The target is a MazG nucleotide pyrophosphohydrolase domain protein from Sphingomonas: MNRKEHLMITAAEEAMEVGHRISKALRFGLTEVQPGQPLTNAERIIDEFHDLFVMMEMLREEGHLPYTSFVPGIEKTDAKREKVNRLMDTISRREGTLDD

The starting binder is an antibody Fv: VH: QVQLVESGGGVVRPGRSLRLSCAASGFTFSDHNMNWVRQAPGKGLEWVAYIGVDPNFIYYRDSVKGRFTISRDDSKNTLYLQMNSLRTEDTAVYYCARLNVDYSSSSYLPIGMDVWGLGTTVTVSS VL: DIVMTQSPLSLSVTPGEPASISCRSSQSLLLLNGYNYLDWYLQKPGHSPQLLIYLASRRASGVPDRFSGSGSGTEYTLKISRVEAEDVGVYYCMQRLDEPFTFGQGTKLEIK

Predicted structure:
Amino acid sequence: MNRKEHLMITAAEEAMEVGHRISKALRFGLTEVQPGQPLTNAERIIDEFHDLFVMMEMLREEGHLPYTSFVPGIEKTDAKREKVNRLMDTISRREGTLDD
Amino acid sequence: QVQLVESGGGVVRPGRSLRLSCAASGFTFSDHNMNWVRQAPGKGLEWVAYIGVDPNFIYYRDSVKGRFTISRDDSKNTLYLQMNSLRTEDTAVYYCARLNVDYSSSSYLPIGMDVWGLGTTVTVSS
Amino acid sequence: DIVMTQSPLSLSVTPGEPASISCRSSQSLLLLNGYNYLDWYLQKPGHSPQLLIYLASRRASGVPDRFSGSGSGTEYTLKISRVEAEDVGVYYCMQRLDEPFTFGQGTKLEIK
Repeated sequence: MNRKEHLMITAAEEAMEVGHRISKALRFGLTEVQPGQPLTNAERIIDEFHDLFVMMEMLREEGHLPYTSFVPGIEKTDAKREKVNRLMDTISRREGTLDD
Repeated sequence: QVQLVESGGGVVRPGRSLRLSCAASGFTFSDHNMNWVRQAPGKGLEWVAYIGVDPNFIYYRDSVKGRFTISRDDSKNTLYLQMNSLRTEDTAVYYCARLNVDYSSSSYLPIGMDVWGLGTTVTVSS
Repeated sequence: DIVMTQSPLSLSVTPGEPASISCRSSQSLLLLNGYNYLDWYLQKPGHSPQLLIYLASRRASGVPDRFSGSGSGTEYTLKISRVEAEDVGVYYCMQRLDEPFTFGQGTKLEIK
């Protein structure tokens, strides 16, 4: 495995850790501290997101990703927020899965 | 010694083509993003083009898009700039420069354009 | 495009005295990782550009400690604590946050 592939795998692992910590927070609470750990689940989510961002920026700096700003534009941000809200409203009506 | 050497400049009429080369030595060329930067007589520096370690990631300044093509041949440690449909405003000294990230030590250093060639002169005139 | 604006465009300094050059960007160069993607270059007369400062404040290899960089966001400063004859040339700031990379207009430093 070359450096590029190793960096990509490490980035993928950091993304998985973000998801893992969110799952922990849903099961045990955002303010819960796991035995033997110094941080809450919420603090851990932020730490893992920072690690993911660092890996993504290394990939960009080393020429393995497009050389563009990682700051999304207002249009992309608004579109994503609207899409998420529509999806939540549609699913909630069909399945009754969201609380009021 | 870490070195970049440009060649292929010359005097040409508008509408003609030139191909610039940049020969790299003293470092692992295939590990580095590369740039062309130009400087018109008596003027400031102007970025022209970028090519990534992955050569699919290529960018140009707007004024050269569609006319210039940046490329690299990692087996020959050489960066190229194919310049077609040349205009008088393309008259400049053309530099190649590596965009460096140094991770060979225990540190990670996103340094920037730390090595430049000596430049090759392109003159486009009637 | 991110516009880079330098001031002054020309500077004449007595040897041994300090010099200061400003660079302003049309948008923030600061990323979430805490880095400001702003570099400084010196082009001595008849020479290729050379890197002085990267990421706003870090000296490149071999650059004397009389050169220092500071600033964040949209405003950056290059300082020379004691100007020497070999410091003559044109100084450029450049952003590498996003393509296209853009340079300031340059600041010509001369000795009185």

The site spans helical target residues R3, F49, H50, F53, E57, M58 and R60–E62, plus the loop from G63 to V71. It offers aromatic rings, a cluster of glutamates and exposed backbone. Numbering is sequential along each chain and follows no antibody scheme. All structures and outcomes here are computed predictions, untested in the laboratory.

Each round edits the parent sequence, meaning the best design so far. Edits carry forward only when they improve on it.

## Round 1

Heavy-chain L99 only grazes target Y67. What does L99I do?

Result: Predicted binding is about the same. Isoleucine makes no steady target contact, and the leucine probably contributes little there to begin with.

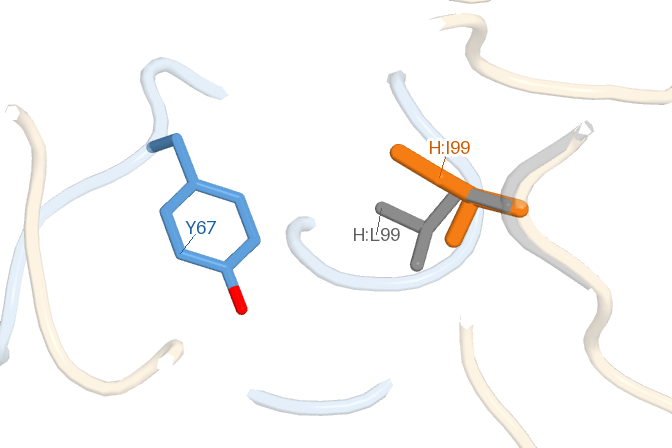
Heavy-chain L99I near target Y67, with the old side chain gray, the new one orange and target residues blue. In every panel, a dashed line is a polar contact in that particular model; the discussion ignores those that don't recur across predictions.

## Round 2

Heavy-chain Y108 rests against target M58 and hydrogen-bonds to E61, while light-chain F101 meets target Y67. How does heavy-chain Y108K + light-chain F101V fare?

Result: The pair is predicted to weaken binding. Lysine loses the tyrosine's contacts and sits beside the similarly positive target R3, while valine scarcely reaches Y67. Repulsion and lost packing could both contribute.

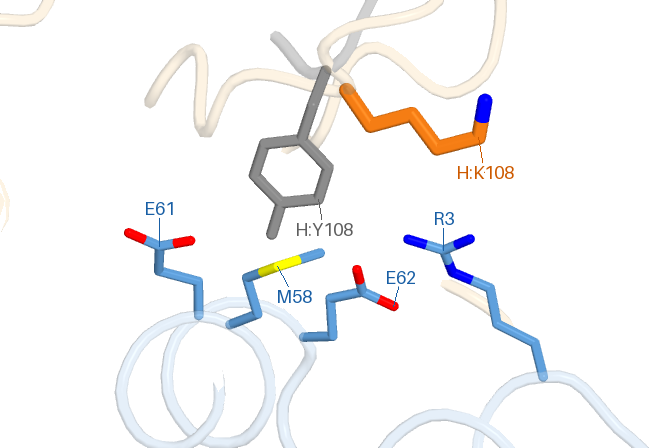
Heavy-chain Y108K with target R3, M58, E61 and E62.

## Round 3

Heavy-chain Y103 lies against target R3 and E62, and light-chain F101 against target Y67. What follows from heavy-chain Y103K + light-chain F101W?

Result: Binding is predicted to weaken. Tryptophan keeps the Y67 contact, and lysine forms a salt bridge with target E62 but lies near R3. That like charge may offset the bridge, as may the loss of hydrogen bonds from heavy-chain Y108 and light-chain Y37 to target E61.

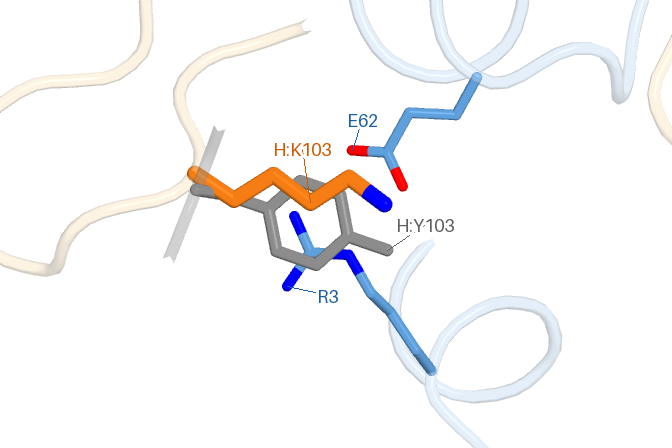
Heavy-chain Y103K with target R3 and E62.

## Round 4

Heavy-chain N33 hydrogen-bonds to the backbone of target E61, a residue that heavy-chain P110 also touches. Light-chain Y37 hydrogen-bonds to target E57 and E61. What about heavy-chain N33H + heavy-chain P110K + light-chain Y37Q?

Result: These edits are predicted to weaken binding greatly, and no reliable bound structure emerges. All three surround target E61, suggesting a sensitive region, but none can be singled out.

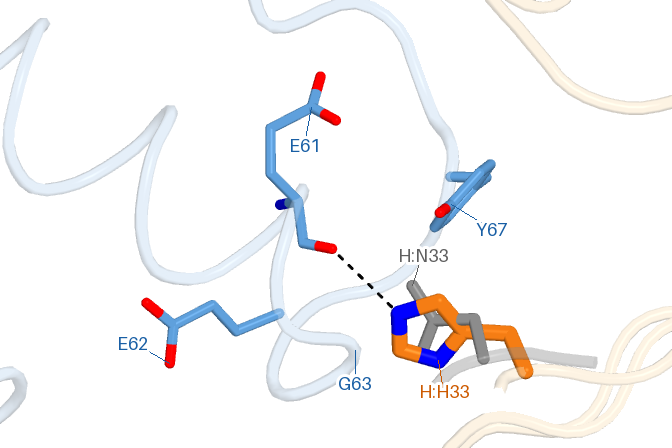
Heavy-chain N33H with target E61, E62, G63 and Y67.

## Round 5

Heavy-chain Y103F removes the hydroxyl from the ring touching target R3 and E62. Does it matter?

Result: The edit leaves predicted binding essentially unchanged. Phenylalanine keeps both contacts, so the hydroxyl appears dispensable.

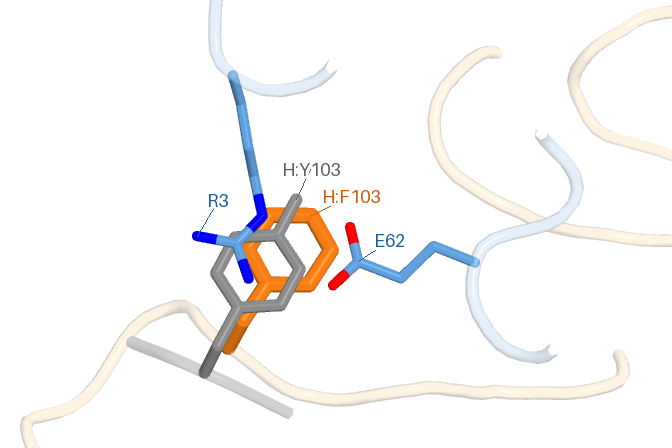
Heavy-chain Y103F with target R3 and E62.

## Round 6

Light-chain Y37 hydrogen-bonds to target E57 and E61. What happens when Y37R places a positive charge there?

Result: Arginine is predicted to weaken binding. The complex is too uncertain to assign contacts. Opposite charge alone seems insufficient, perhaps because a flexible arginine cannot fill the space as a ring does.

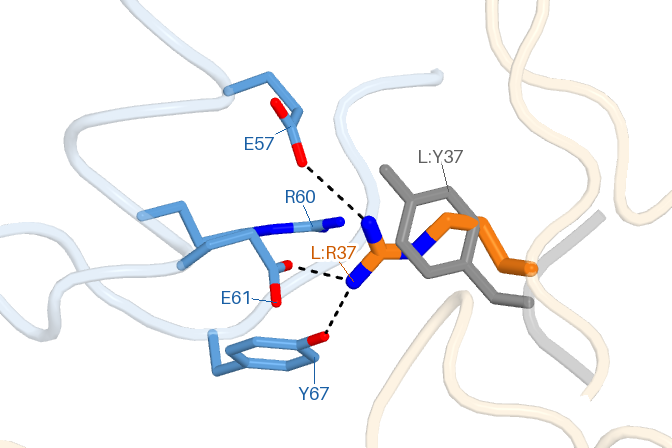
Light-chain Y37R with target E57, R60, E61 and Y67.

## Round 7

Heavy-chain N33 bonds to the target's E61 backbone, light-chain N33 touches target F53, and light-chain Y37 bonds to target E57 and E61. How does heavy-chain N33H + light-chain N33M + light-chain Y37R compare with the parent sequence?

Result: Binding is predicted to weaken sharply, with no dependable pose. The loss exceeds that from Y37R alone, so one or both asparagine edits probably add a cost.

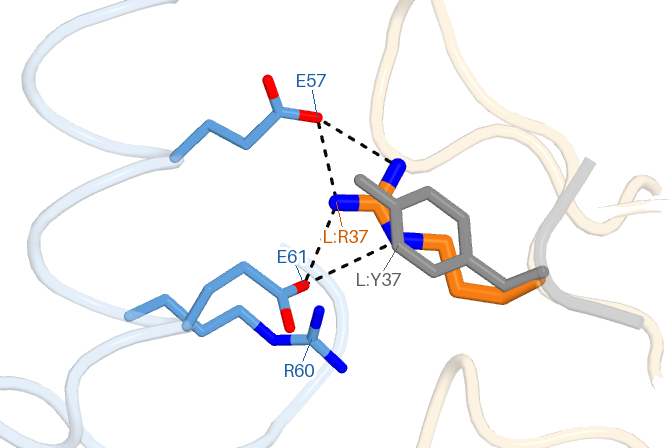
Light-chain Y37R with target E57, R60 and E61.

## Round 8

Light-chain L32 contacts target F49 and F53, and the backbone of light-chain L97 hydrogen-bonds to target R60. What does L32W + L97P do?

Result: Little change in binding is predicted. Tryptophan also reaches target H50, and proline preserves the backbone bond. Heavy-chain Y108 loses its bond to target E61, possibly cancelling any gain.

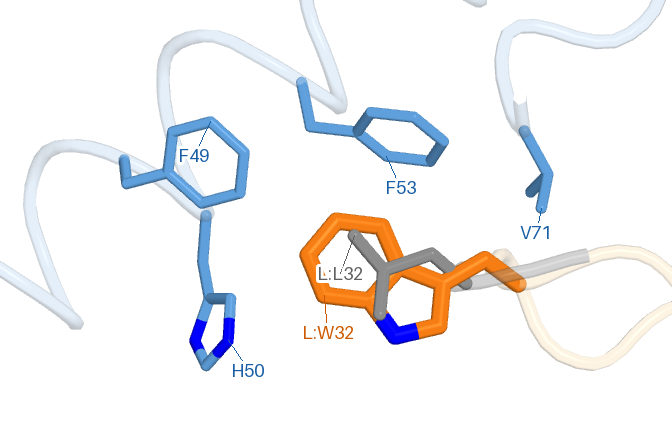
Light-chain L32W with target F49, H50, F53 and V71.

## Round 9

Heavy-chain Y50 sits against target Y67. What is the effect of the larger ring in Y50W?

Result: This single edit is predicted to weaken binding severely. No trustworthy pose shows why, but tryptophan may be too bulky where several binder side chains already gather around Y67.

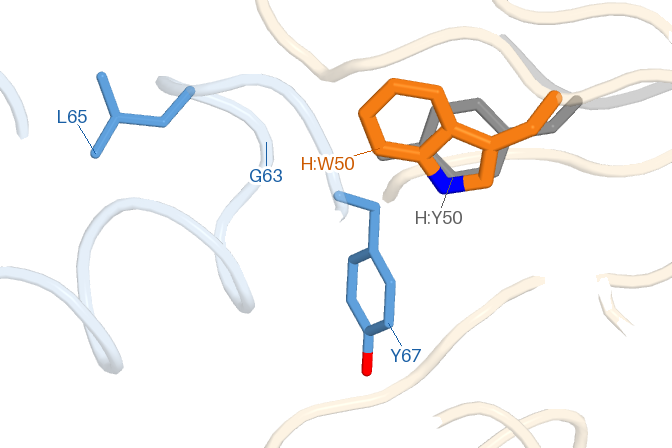
Heavy-chain Y50W with target G63, L65 and Y67.

## Round 10

Light-chain L32 touches target F49 and F53, while light-chain R96 and L97 bond through their backbones to target Y67 and R60, respectively. How does L32F + R96L + L97E fare?

Result: Much weaker binding is predicted, and the binder's placement is uncertain. Removing a positive charge and adding a negative one near the target's glutamates is a plausible cause, though the edits are not separated.

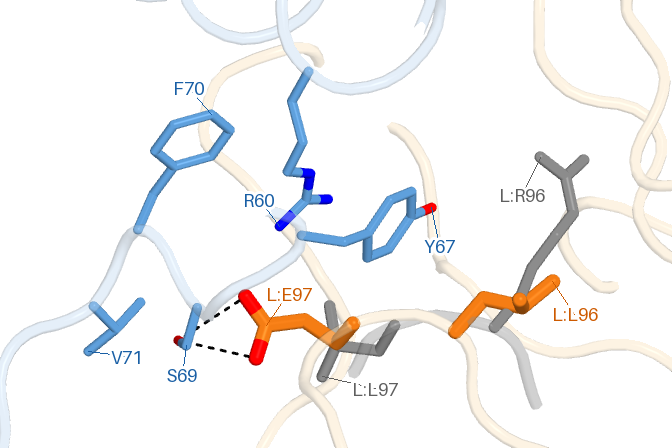
Light-chain R96L + L97E with target R60, Y67, S69, F70 and V71.

## Round 11

Heavy-chain L99 brushes target Y67, and light-chain L32 meets target F49 and F53. What comes of heavy-chain L99E + light-chain L32F?

Result: The pair is predicted to weaken binding greatly, again without a reliable structure. A position that accepts leucine or isoleucine may be too enclosed for a charge, but the phenylalanine could share the blame.

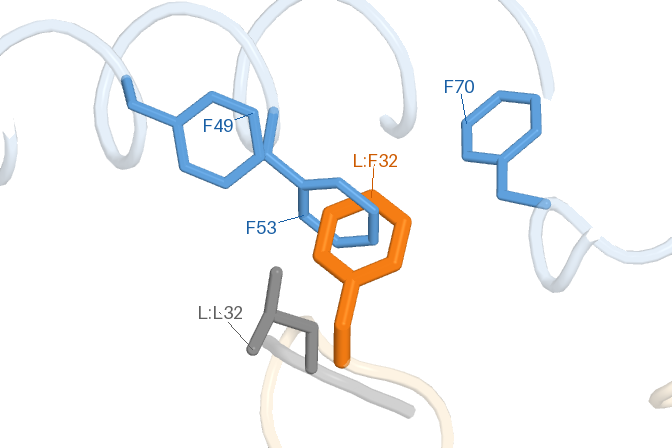
Light-chain L32F, laid onto the parent sequence's pose, with target F49, F53 and F70.

## Round 12

Heavy-chain D54 shares a backbone-to-backbone hydrogen bond with target G63, and light-chain Y37 bonds to target E57 and E61. What does heavy-chain D54F + light-chain Y37W change?

Result: Predicted binding holds roughly level. Phenylalanine loses the G63 bond and only skims target K4, while tryptophan lies against both glutamates. Light-chain N33 gains a hydrogen bond to target E57 and light-chain R96 a salt bridge to target E61, which may compensate for the lost bonds.

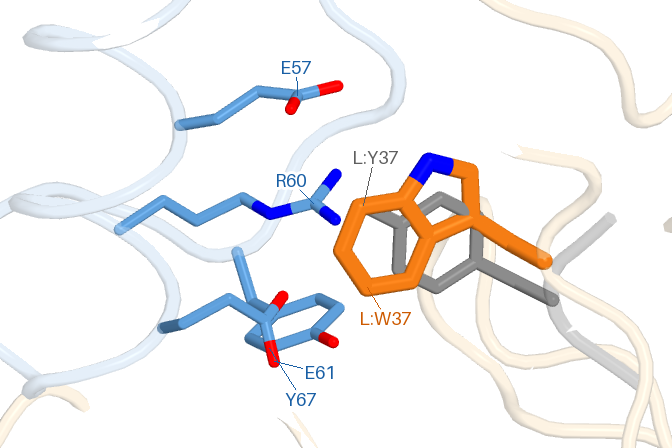
Light-chain Y37W with target E57, R60, E61 and Y67.

## Round 13

Heavy-chain Y59 touches target Y67 and bonds to its backbone, and the backbone of light-chain R96 bonds to the same residue. Light-chain D98 contacts target T68 and S69, bonding to the S69 backbone. What about heavy-chain Y59F + light-chain R96H + light-chain D98G?

Result: Binding is predicted to stay much the same. Phenylalanine shifts to target P66 and T68, histidine hydrogen-bonds to Y67, and glycine makes only faint contacts. A new backbone bond between light-chain E99 and target Y67 may help balance the losses.

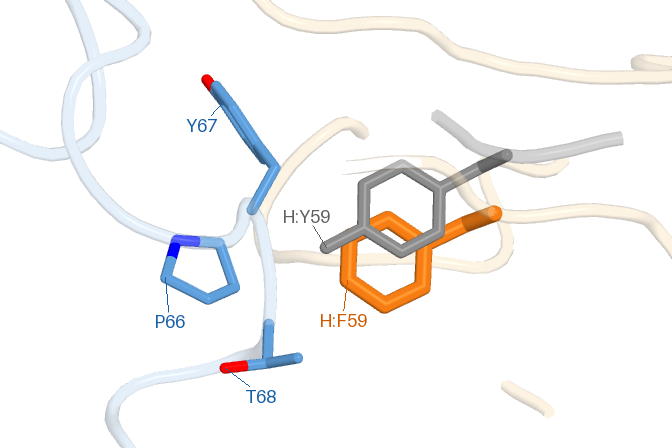
Heavy-chain Y59F with target P66, Y67 and T68.

## Round 14

Heavy-chain F57 lies along target H64, L65 and P66. What is the effect of the larger ring in F57W?

Result: The edit is predicted to strengthen binding and joins the parent sequence. Tryptophan retains those contacts and adds a hydrogen bond to the H64 backbone. Its ring NH, a donor that phenylalanine lacks, likely explains the gain.

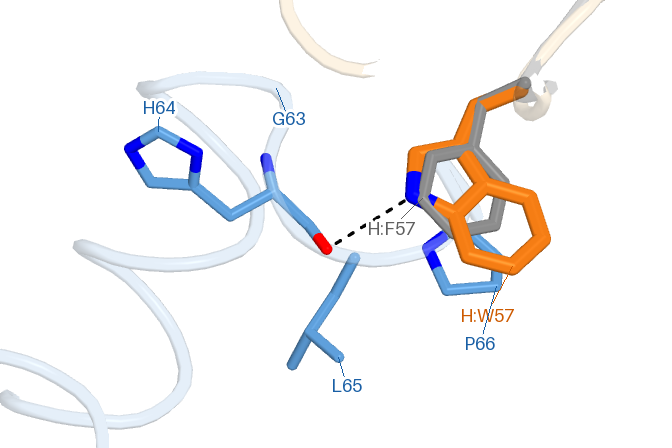
Heavy-chain F57W with target G63, H64, L65 and P66.

## Round 15

Light-chain N33 touches target F53, and light-chain E99 grazes target Y67. How does N33S + E99V fare?

Result: Together they are predicted to strengthen binding, and both carry forward. Serine hydrogen-bonds to target E57 and valine settles against Y67, although light-chain D98 loses its bond to target S69. Either the new polar contact or the swap of a charge for nonpolar packing could be responsible.

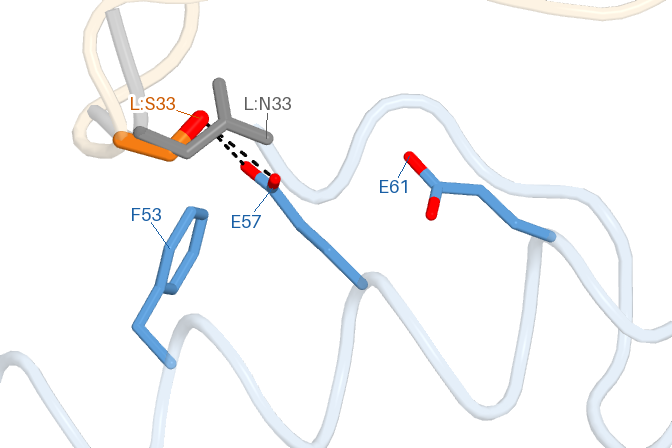
Light-chain N33S with target F53, E57 and E61.

## Round 16

Light-chain L32 now contacts target F49, H50 and F53. Light-chain Y35 skims target E57 and E61, and light-chain D98 touches target S69. What does L32F + Y35N + D98N do?

Result: The combination is predicted to weaken binding. Light-chain F32 and N98 keep the earlier contacts, F32 adds a backbone bond to target E57, and light-chain N35 just reaches target E61. The cost may lie elsewhere, since heavy-chain Y108 loses target M58 and its bonds to E61 and E62.

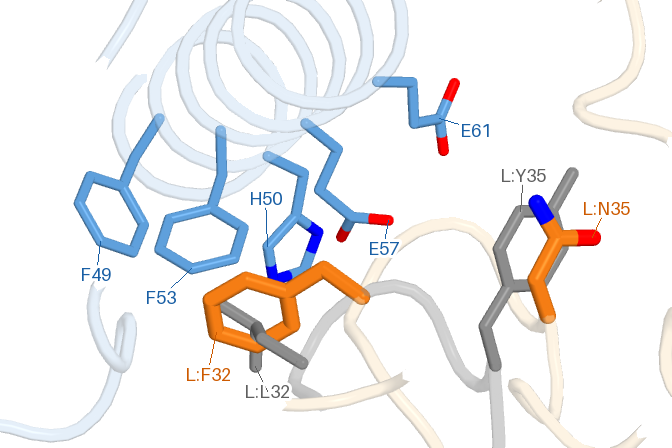
Light-chain L32F + Y35N with target F49, H50, F53, E57 and E61.

## Round 17

Heavy-chain H32 and D102 have no steady target contact, while light-chain L32 touches target F49, H50 and F53. What follows from heavy-chain H32N + heavy-chain D102Y + light-chain L32I?

Result: Binding is predicted to strengthen, and all three enter the parent sequence. Neither new heavy-chain residue steadily engages the target, isoleucine touches only F53, and light-chain Y37 loses its bond to target E61. The contacts do not explain this gain.

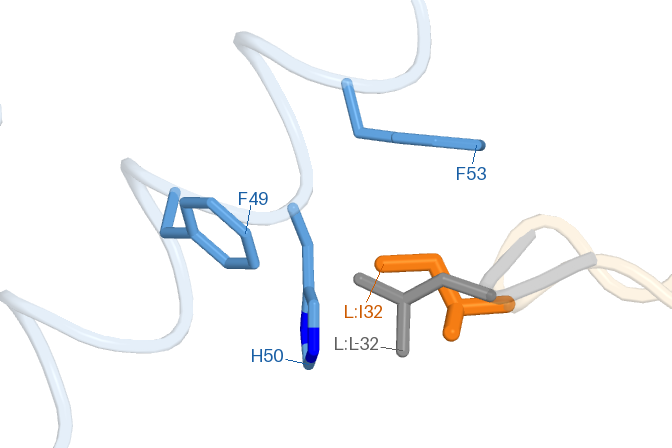
Light-chain L32I with target F49, H50 and F53.

## Round 18

Heavy-chain W57 covers target H64–P66 and bonds to the H64 backbone. Light-chain I32 and S33 touch target F53, with the serine also bonding to target E57. How does heavy-chain W57F + light-chain I32L + light-chain S33F fare?

Result: The set is predicted to weaken binding greatly. Both hydrogen bonds disappear, although the packing persists and light-chain F33 also reaches target F49 and H50. Heavy-chain Y59 and light-chain R96 lose their bonds to target Y67 too. Extra aromatic contact apparently cannot replace these polar links.

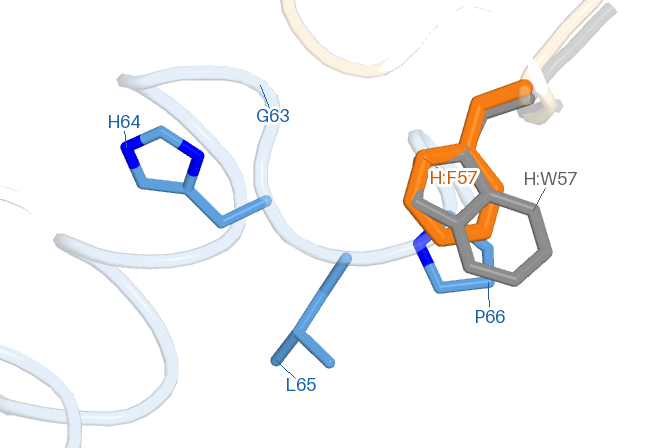
Heavy-chain W57F with target G63, H64, L65 and P66.

## The best design

The best design comes from round 17 and carries heavy-chain H32N + F57W + D102Y and light-chain L32I + N33S + E99V. It is predicted to bind far more strongly than the start, with a confidently modelled interface.

Its sequence is: VH: QVQLVESGGGVVRPGRSLRLSCAASGFTFSDNNMNWVRQAPGKGLEWVAYIGVDPNWIYYRDSVKGRFTISRDDSKNTLYLQMNSLRTEDTAVYYCARLNVYYSSSSYLPIGMDVWGLGTTVTVSS VL: DIVMTQSPLSLSVTPGEPASISCRSSQSLLLISGYNYLDWYLQKPGHSPQLLIYLASRRASGVPDRFSGSGSGTEYTLKISRVEAEDVGVYYCMQRLDVPFTFGQGTKLEIK

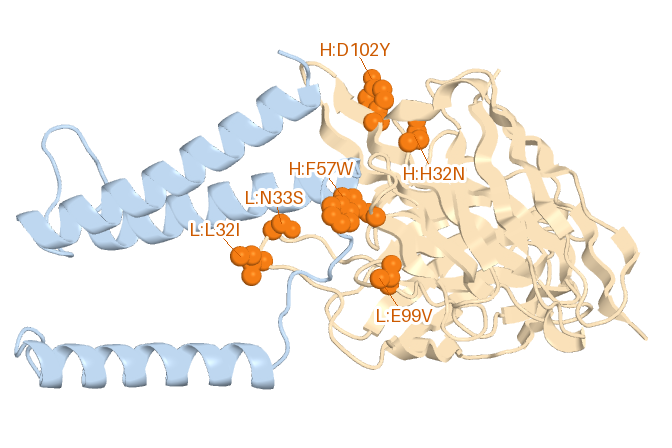
The whole final complex, with the target pale blue, the binder pale orange and side chains that differ from the start as orange spheres.

## What this target wants

Along the target loop, the predictions favor packing combined with hydrogen bonds to the backbone. Heavy-chain W57 does both at target H64 and is the only gain traced to a single edit. Heavy-chain Y59 does both at target Y67, which is also surrounded by heavy-chain Y50 and the nonpolar light-chain V99 and F101.

At the glutamates, they favor mostly neutral hydrogen-bond donors: light-chain S33 and Y37 for target E57, heavy-chain N33 for the target's E61 backbone, and heavy-chain Y108 for target E62. Light-chain R96 supplies a salt bridge to target E61. At the edges, aliphatic light-chain L31 and I32 suit target F53, and an uncharged ring at heavy-chain 103 suits target R3.

The clearest edits to avoid are heavy-chain Y50W and light-chain Y37R, each predicted to weaken binding on its own. More tentatively, because they appear only in combinations, the predictions disfavor lysine near target R3, glutamate at heavy-chain 99 or light-chain 97, histidine at heavy-chain 33, and phenylalanine at light-chain 32 or 33.